Student: The target is a bifunctional enoyl-CoA hydratase/phosphate acetyltransferase from Comamonadaceae, possibly just one domain of it.

Target sequence: MADFEAAALAPVGPGYRFSRSHTFDEAQVRAFALAAGDENPLHHDAAFARGTRFGGLIASATHTTSLLMGLTASHFATKGKVLGMNFSVDLLRPVRASETVLIEWGVTSMAAHSKGGCVLELQGAIKSADDRTSVLAQGTVLFTPAS

Starting minibinder: SDEDSMILAMARAAAPLAKEFLATEKPLDWLVPFRLTRKGEPVALIWAKVRAYRDRRGRLKLRLTFTLPDGKKRTVTVTLRERDGEPRVARITR

Structure prediction before any mutation:
């Protein structure tokens, strides 16, 4: 009778959370800003940036936003099919090119989709090591679990 | 049968999810991945839609909808007995 055992892994629905640590460096910050077409010298020129109130290079908003969006794709792609539908961000504090941050998401709501799968509403953030929020995000993804 | 054994294992593994329902008394839906093993060896990962609710007689229920490894779709209803906030499987109905 006990032929099979089952473990319920983390349910996906309201309250489901996932995260990833990321460490920036100046080479990454320059390369990403160049690829994104963001020529602001705050992301490229260390001497220029040193003279500002930031005291050094900061990551571009294109970089931090892309890491947030990318985490939703990477997290769910191992579990099934995922399509991004909508993302928005509020840029609250700079992210230094030397920082390690926590990128996190939580599912706030879930609705069934007519073709199978679920539409997930997500709230996300990038947090500095001292737990202050640098970026707030909202996202909508269509997730179809693997069968 | 293997199918009956898998369903029972999943129902038992799902029962603790009803604790969140008991805290709110609102119907809840989840997508739950169940990792099935046999003799310690991985067999399958089955994603189920799990809904927690009370029926009109007040009985605590989970409805599971999923696809078995052979491709057959199943919907099962699990009746839970509540004991001091601990949900336990009392009956499985297909």
């Amino acid at each position: 009778m006990a032929d099979f055992e089952a473990a319920a892994l983390a349910p996906v629905g309201p309250g489901y959370r996932f995260s990833r640590s990321h460490t920036f460096d100046e080479a990454q910050v320059r390369a990403f800003a160049l690829a994104a077409g963001d020529e602001n010298p705050l992301h490229h020129d260390a001497a220029f940036a040193r003279g500002t109130r930031f005291g050094g290079l900061i990551a571009s908003a294109t970089h931090t936003t892309s890491l947030l969006m990318g985490l939703t794709a990477s997290h769910f792609a191992t579990k099934g099919k995922v399509l991004g539908m909508n993302f928005s961000v509020d840029l609250l504090r700079p992210v230094r090119a030397s920082e390690t941050v926590l990128i996190e998401w939580g599912v706030t709501s879930m609705a069934a989709h007519s073709k199978g799968g679920c539409v997930l509403e997500l709230q996300g953030a990038i947090k500095s090591a001292d737990d202050r929020t640098s970026v707030l995000a909202q996202g909508t993804v269509l997730f179809t679990p693997a069968s | 049968s293997d199918e009956d054994s898998m369903i029972l294992a999943m129902a038992r593994a799902a029962a603790p999810l009803a604790k969140e329902f008991l805290a709110t008394e609102k119907p809840l839906d989840w997508l739950v991945p169940f990792r099935l093993t046999r003799k310690g060896e991985p067999v399958a990962l089955i994603w189920a839609k799990v809904r927690a609710y009370r029926d009109r007689r007040g009985r605590l229920k989970l409805r599971l909808t999923f696809t078995l490894p052979d491709g057959k779709k199943r919907t099962v209803t699990v009746t839970l007995r509540e004991r001091d906030g601990e949900p336990r499987v009392a009956r499985i109905t297909r």

Tutor: Every structure and outcome here is a model's prediction, and none has been checked by experiment.

Student: The first mutant is S5E. In the binder's first helix, S5 lies against target F4 and hydrogen-bonds to its backbone. What happens?

Tutor: The score is essentially unchanged, so the starting design stays. E5 still touches F4 without that hydrogen bond, while binder K39 gains a backbone bond to target D3. The serine's bond appears dispensable.

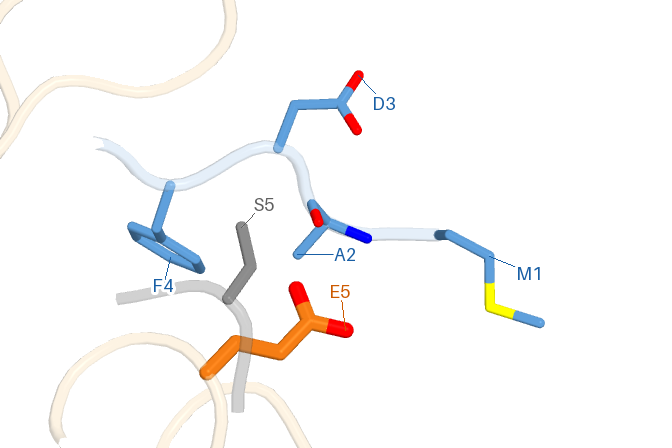
Binder S5E beside target M1, A2, D3 and F4, with the old side chain gray, the new one orange and the target's residues blue. Each close-up shows one of several predicted models, with close polar atoms joined by dashes; the text counts only contacts that most of the models share.

Student: Binder D2, in the same helix, touches target F4 and sits near the like charge of target D3. How does D2Q fare?

Tutor: It is inferior by the score and is dropped. Q2 keeps the F4 contact and removes the pairing of negative charges, which ought to be harmless or helpful. The contacts don't explain this result.

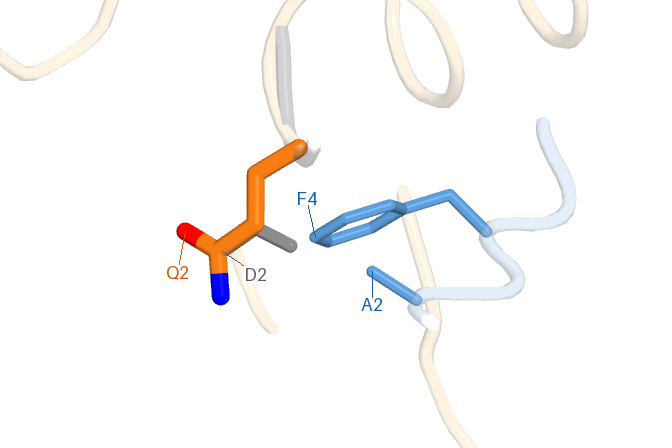
D2Q near target A2 and F4, with the old binder laid onto the new pose.

Student: Binder R38, on the first strand, rests against target D3 and F4 and forms a salt bridge with D3. What about R38H?

Tutor: The score hardly moves, and we keep the starting design. H38 touches both residues without the salt bridge, and binder S5 picks up a hydrogen bond to the backbone of target A2. The bridge may be worth little, or the new bond may offset its loss.

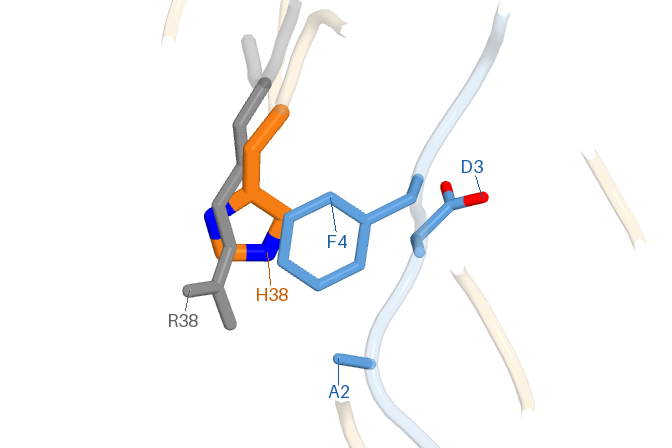
R38H with target A2, D3 and F4.

Student: E20, in the binder's first helix, has no consistent contact with the target. What does E20R do?

Tutor: This mutant is superior by the score and becomes the best design so far. R20 just grazes target P11 and P14. Its long side chain may help cover that loop, and a positive charge may suit the target's acidic N-terminal segment, but such light contact leaves the reason uncertain.

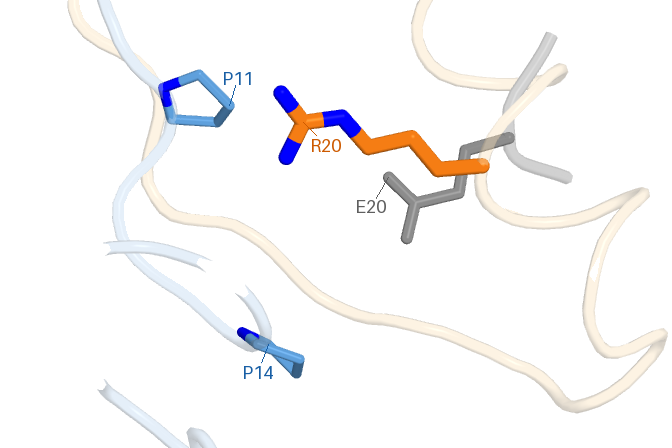
E20R with target P11 and P14.

Student: With R20 in place, we come to F34R. Binder F34 is on the first strand, against target A8.

Tutor: By the score it is far inferior, so F34 stays. The model cannot place this binder on the target with confidence, which leaves no new contacts to trust. Binder P33 and R35, on either side, pair with the target's backbone. A charge between them, facing an alanine that cannot compensate it, plausibly disrupts that pairing or the binder's own fold.

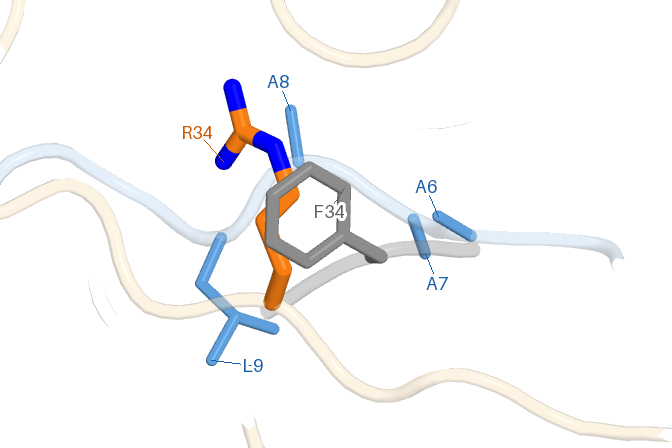
F34R with target A6, A7, A8 and L9.

Student: Binder D29, earlier on that strand, only brushes target G13, P14 and M110. Does D29N matter?

Tutor: It scores about level with the best design so far and is not kept. N29 brushes only M110, while binder F21 gains contact with target P11 and binder W30 with target P14. The charge at this peripheral position seems unimportant.

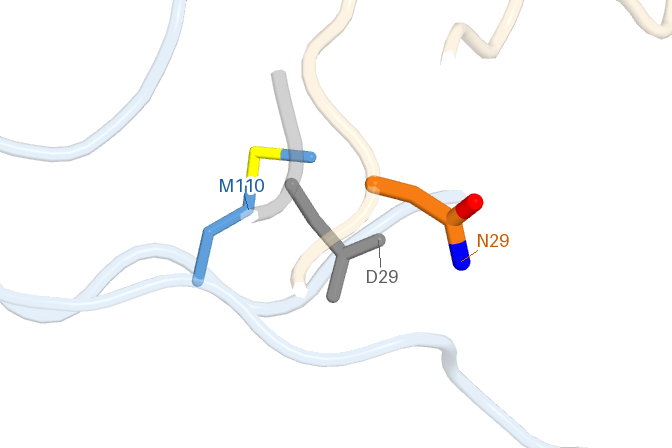
D29N beside target M110.

Student: Binder M6, in the first helix, leans on target F4. How does M6R compare?

Tutor: It comes out inferior by the score, and we retain M6. R6 still reaches F4, but binder L17 loses touch with target P11. Methionine's flexible, nonpolar side chain probably suits the phenyl ring better than one ending in a charge, and the helix may also sit a little differently.

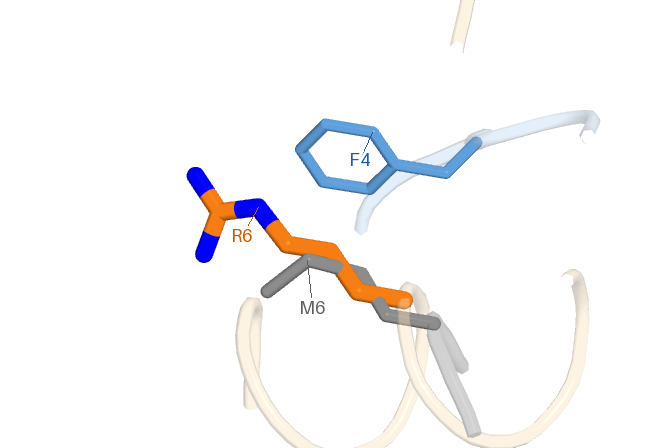
M6R beside target F4.

Student: Now S5E comes up on the design carrying R20. As before, binder S5 touches target F4 and bonds to its backbone.

Tutor: Again the score is about the same, and S5 stays. E5 keeps the F4 contact, loses the hydrogen bond and this time lies near the negative charge of target D3. Binder K39 again gains a backbone bond to D3, which may balance those drawbacks.

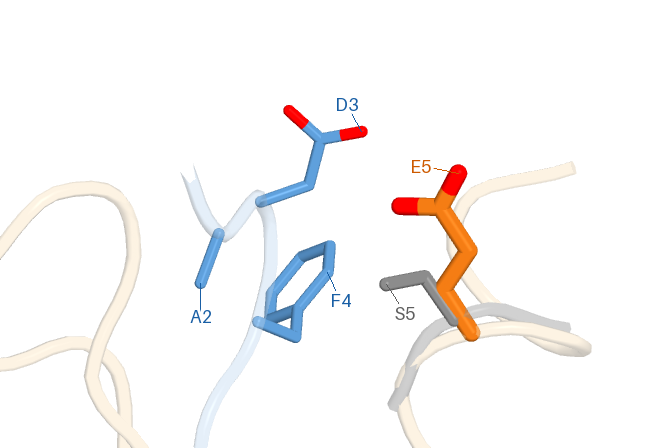
S5E on the R20 design, with target A2, D3 and F4.

Student: On the binder's first strand, V32 contacts target A8 and P11. What comes of V32L?

Tutor: The score shows no real difference, so the substitution is not adopted. L32 touches the same residues. Around it, binder F21 meets target P11 as binder L17 leaves it, and binder W30 meets target P14. This nonpolar patch seems able to rearrange around a slightly larger side chain.

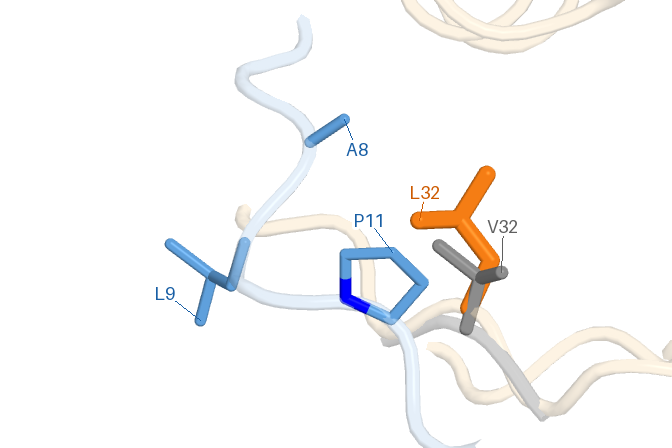
V32L with target A8, L9 and P11.

Student: Its neighbor, binder L31, forms a backbone hydrogen bond with target V12 and nestles among target M110, C118, F143 and P145. What about L31Y?

Tutor: That mutant is inferior by a wide margin on the score, and L31 remains. Y31 keeps the V12 bond, still touches M110 and even bonds to its backbone, but it loses C118, F143 and P145. Binder W47 gains contacts with target M110, G116 and G117, while binder L17 and V32 both lose target P11. I infer that tyrosine is too long and polar for the leucine's pocket and shifts the binder. A new hydrogen bond does not make up for that.

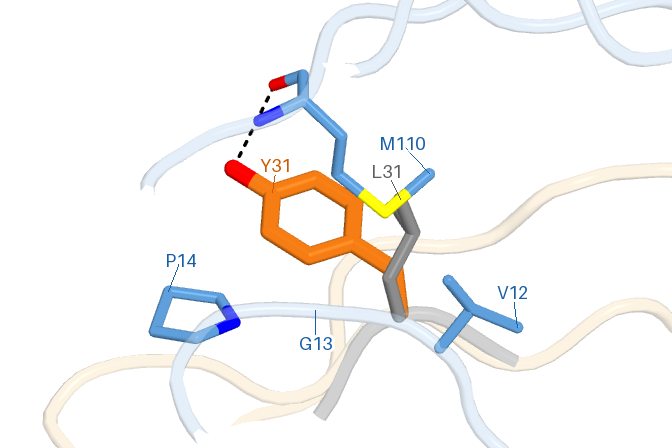
L31Y with target V12, G13, P14 and M110, the old binder laid onto the new pose.

Student: Back at binder D2, which touches target F4, the substitution is D2L. What is the outcome?

Tutor: It ties, more or less, with the best design so far, and D2 stays. L2 touches F4 too. Since leucine also removes the charge, the earlier result for glutamine is hard to blame on a need for aspartate, though the two mutants have different backgrounds.

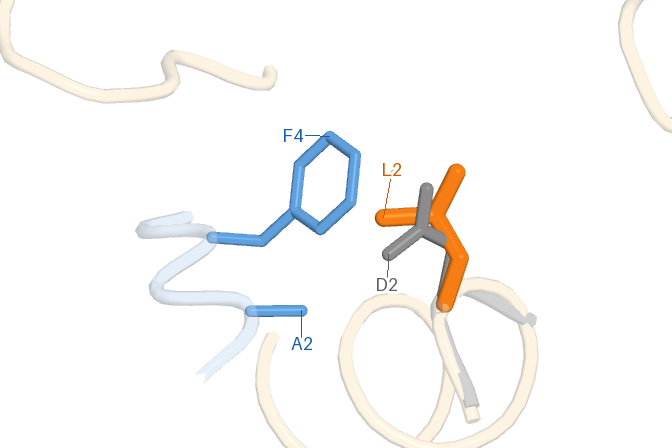
D2L near target A2 and F4.

Student: V43, on the binder's second strand, also contacts target F4. How does V43K do?

Tutor: It is neither superior nor inferior by the score, so we leave V43. K43 keeps the contact, and binder R38 adds one with target A2. Lysine's hydrocarbon stem may stand in for valine while its charged tip stays in water.

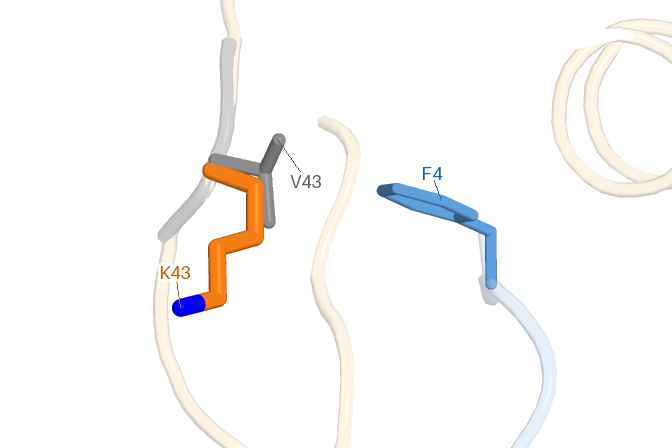
V43K beside target F4.

Student: Further along that strand, binder K49 touches target M110. What happens with K49F?

Tutor: The score rates it superior, and F49 joins R20 in the best design so far. The ring keeps M110 and also reaches target A112, G116 and C118. These small or nonpolar residues offer lysine no charged partner, whereas a flat, hydrophobic ring can cover them. That likely extends the nonpolar patch next to binder L31.

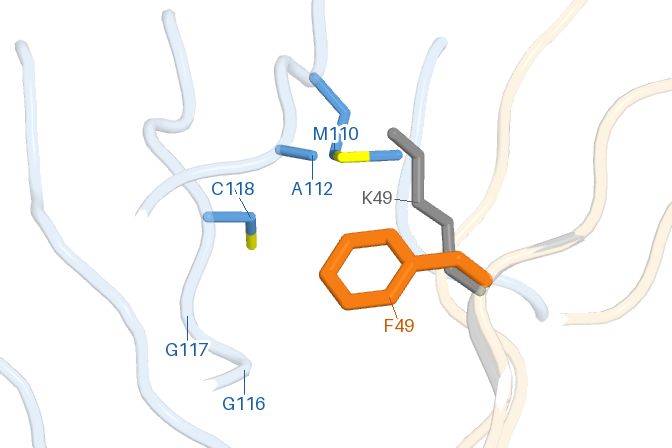
K49F with target M110, A112, G116, G117 and C118.

Student: Binder L17, in the first helix, rests against target P11. What does L17E give?

Tutor: An inferior design by the score, so L17 is kept. E17 makes no lasting contact with the target, although binder R20 now settles against P11. Proline's ring presumably prefers a nonpolar neighbor. Yet V32L lost the L17 contact at no apparent cost, with binder F21 stepping in, so the added charge or poorer packing within the binder may also matter.

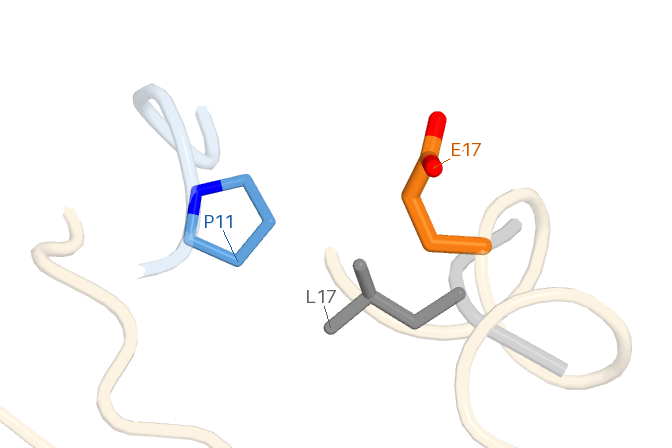
L17E near target P11.

Student: In the same helix, binder A9 sits against target F4, E5 and A6. How does A9L turn out?

Tutor: The score stays roughly where it was, and A9 remains. L9 of the binder touches target M1, F4 and E5, and binder K39 gains contact and a backbone bond with target D3. Meanwhile binder S5 loses its bond to target F4, and binder A13 loses target A6 and A7. The extra bulk seems to trade some contacts for others.

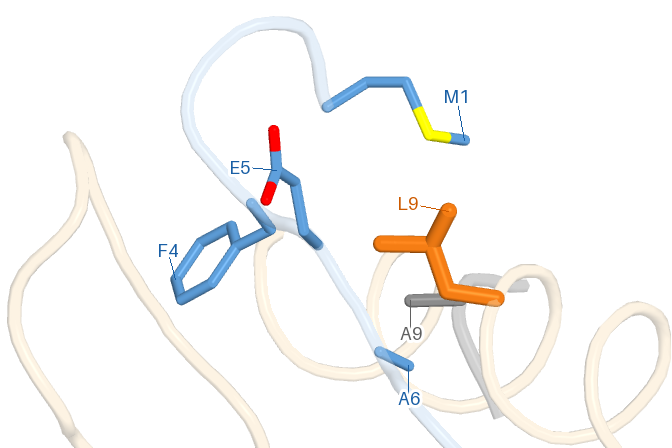
A9L with target M1, F4, E5 and A6.

Student: We return to binder F34, against target A8, with F34L. How does it compare?

Tutor: It is superior by the score and is carried forward. L34 still contacts A8, while binder V32 loses target A8 and binder W47 loses target V12, so added contacts don't explain the gain. Leucine keeps the nonpolar character that arginine lacks, and its smaller size may let the strand settle more comfortably.

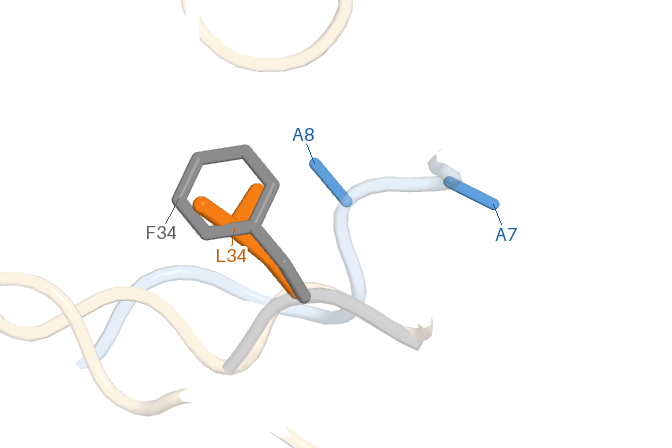
F34L with target A7 and A8.

Student: Which design is best overall?

Tutor: The one combining E20R, K49F and F34L. It is far superior to the start by the score, and its interface is predicted with confidence.

Final sequence: SDEDSMILAMARAAAPLAKRFLATEKPLDWLVPLRLTRKGEPVALIWAFVRAYRDRRGRLKLRLTFTLPDGKKRTVTVTLRERDGEPRVARITR

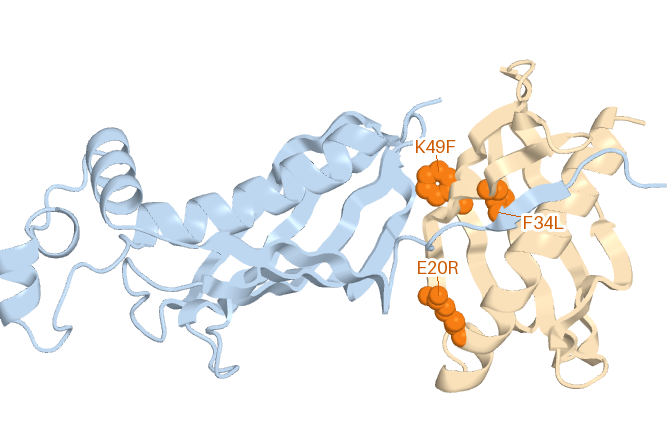
The whole final complex, with the target pale blue, the binder pale orange and the side chains that differ from the start as orange spheres.

Student: So what does this target want from a binder?

Tutor: The predictions favor a strand running along the target's N-terminal segment, with backbone hydrogen bonds from binder L31, P33, R35 and T37 to target V12, L9, A7 and E5, respectively. Nonpolar side chains surround that pairing. Leucine at binder position 31 fits against target M110, F143 and P145, with binder W47 alongside. At binder position 34, facing target A8, leucine is preferred to phenylalanine, while position 49 benefits from an aromatic ring spanning target M110, A112 and G116 to C118.

On the binder's helix, the predictions favor nonpolar M6 against target F4, and L17 and R20 by target P11. Binder positions 5, 9, 29, 32, 38 and 43 tolerate the substitutions tried without gaining from them. The changes to avoid most are arginine at 34 and tyrosine at 31, followed by arginine at 6, glutamate at 17 and, for unclear reasons, glutamine at 2.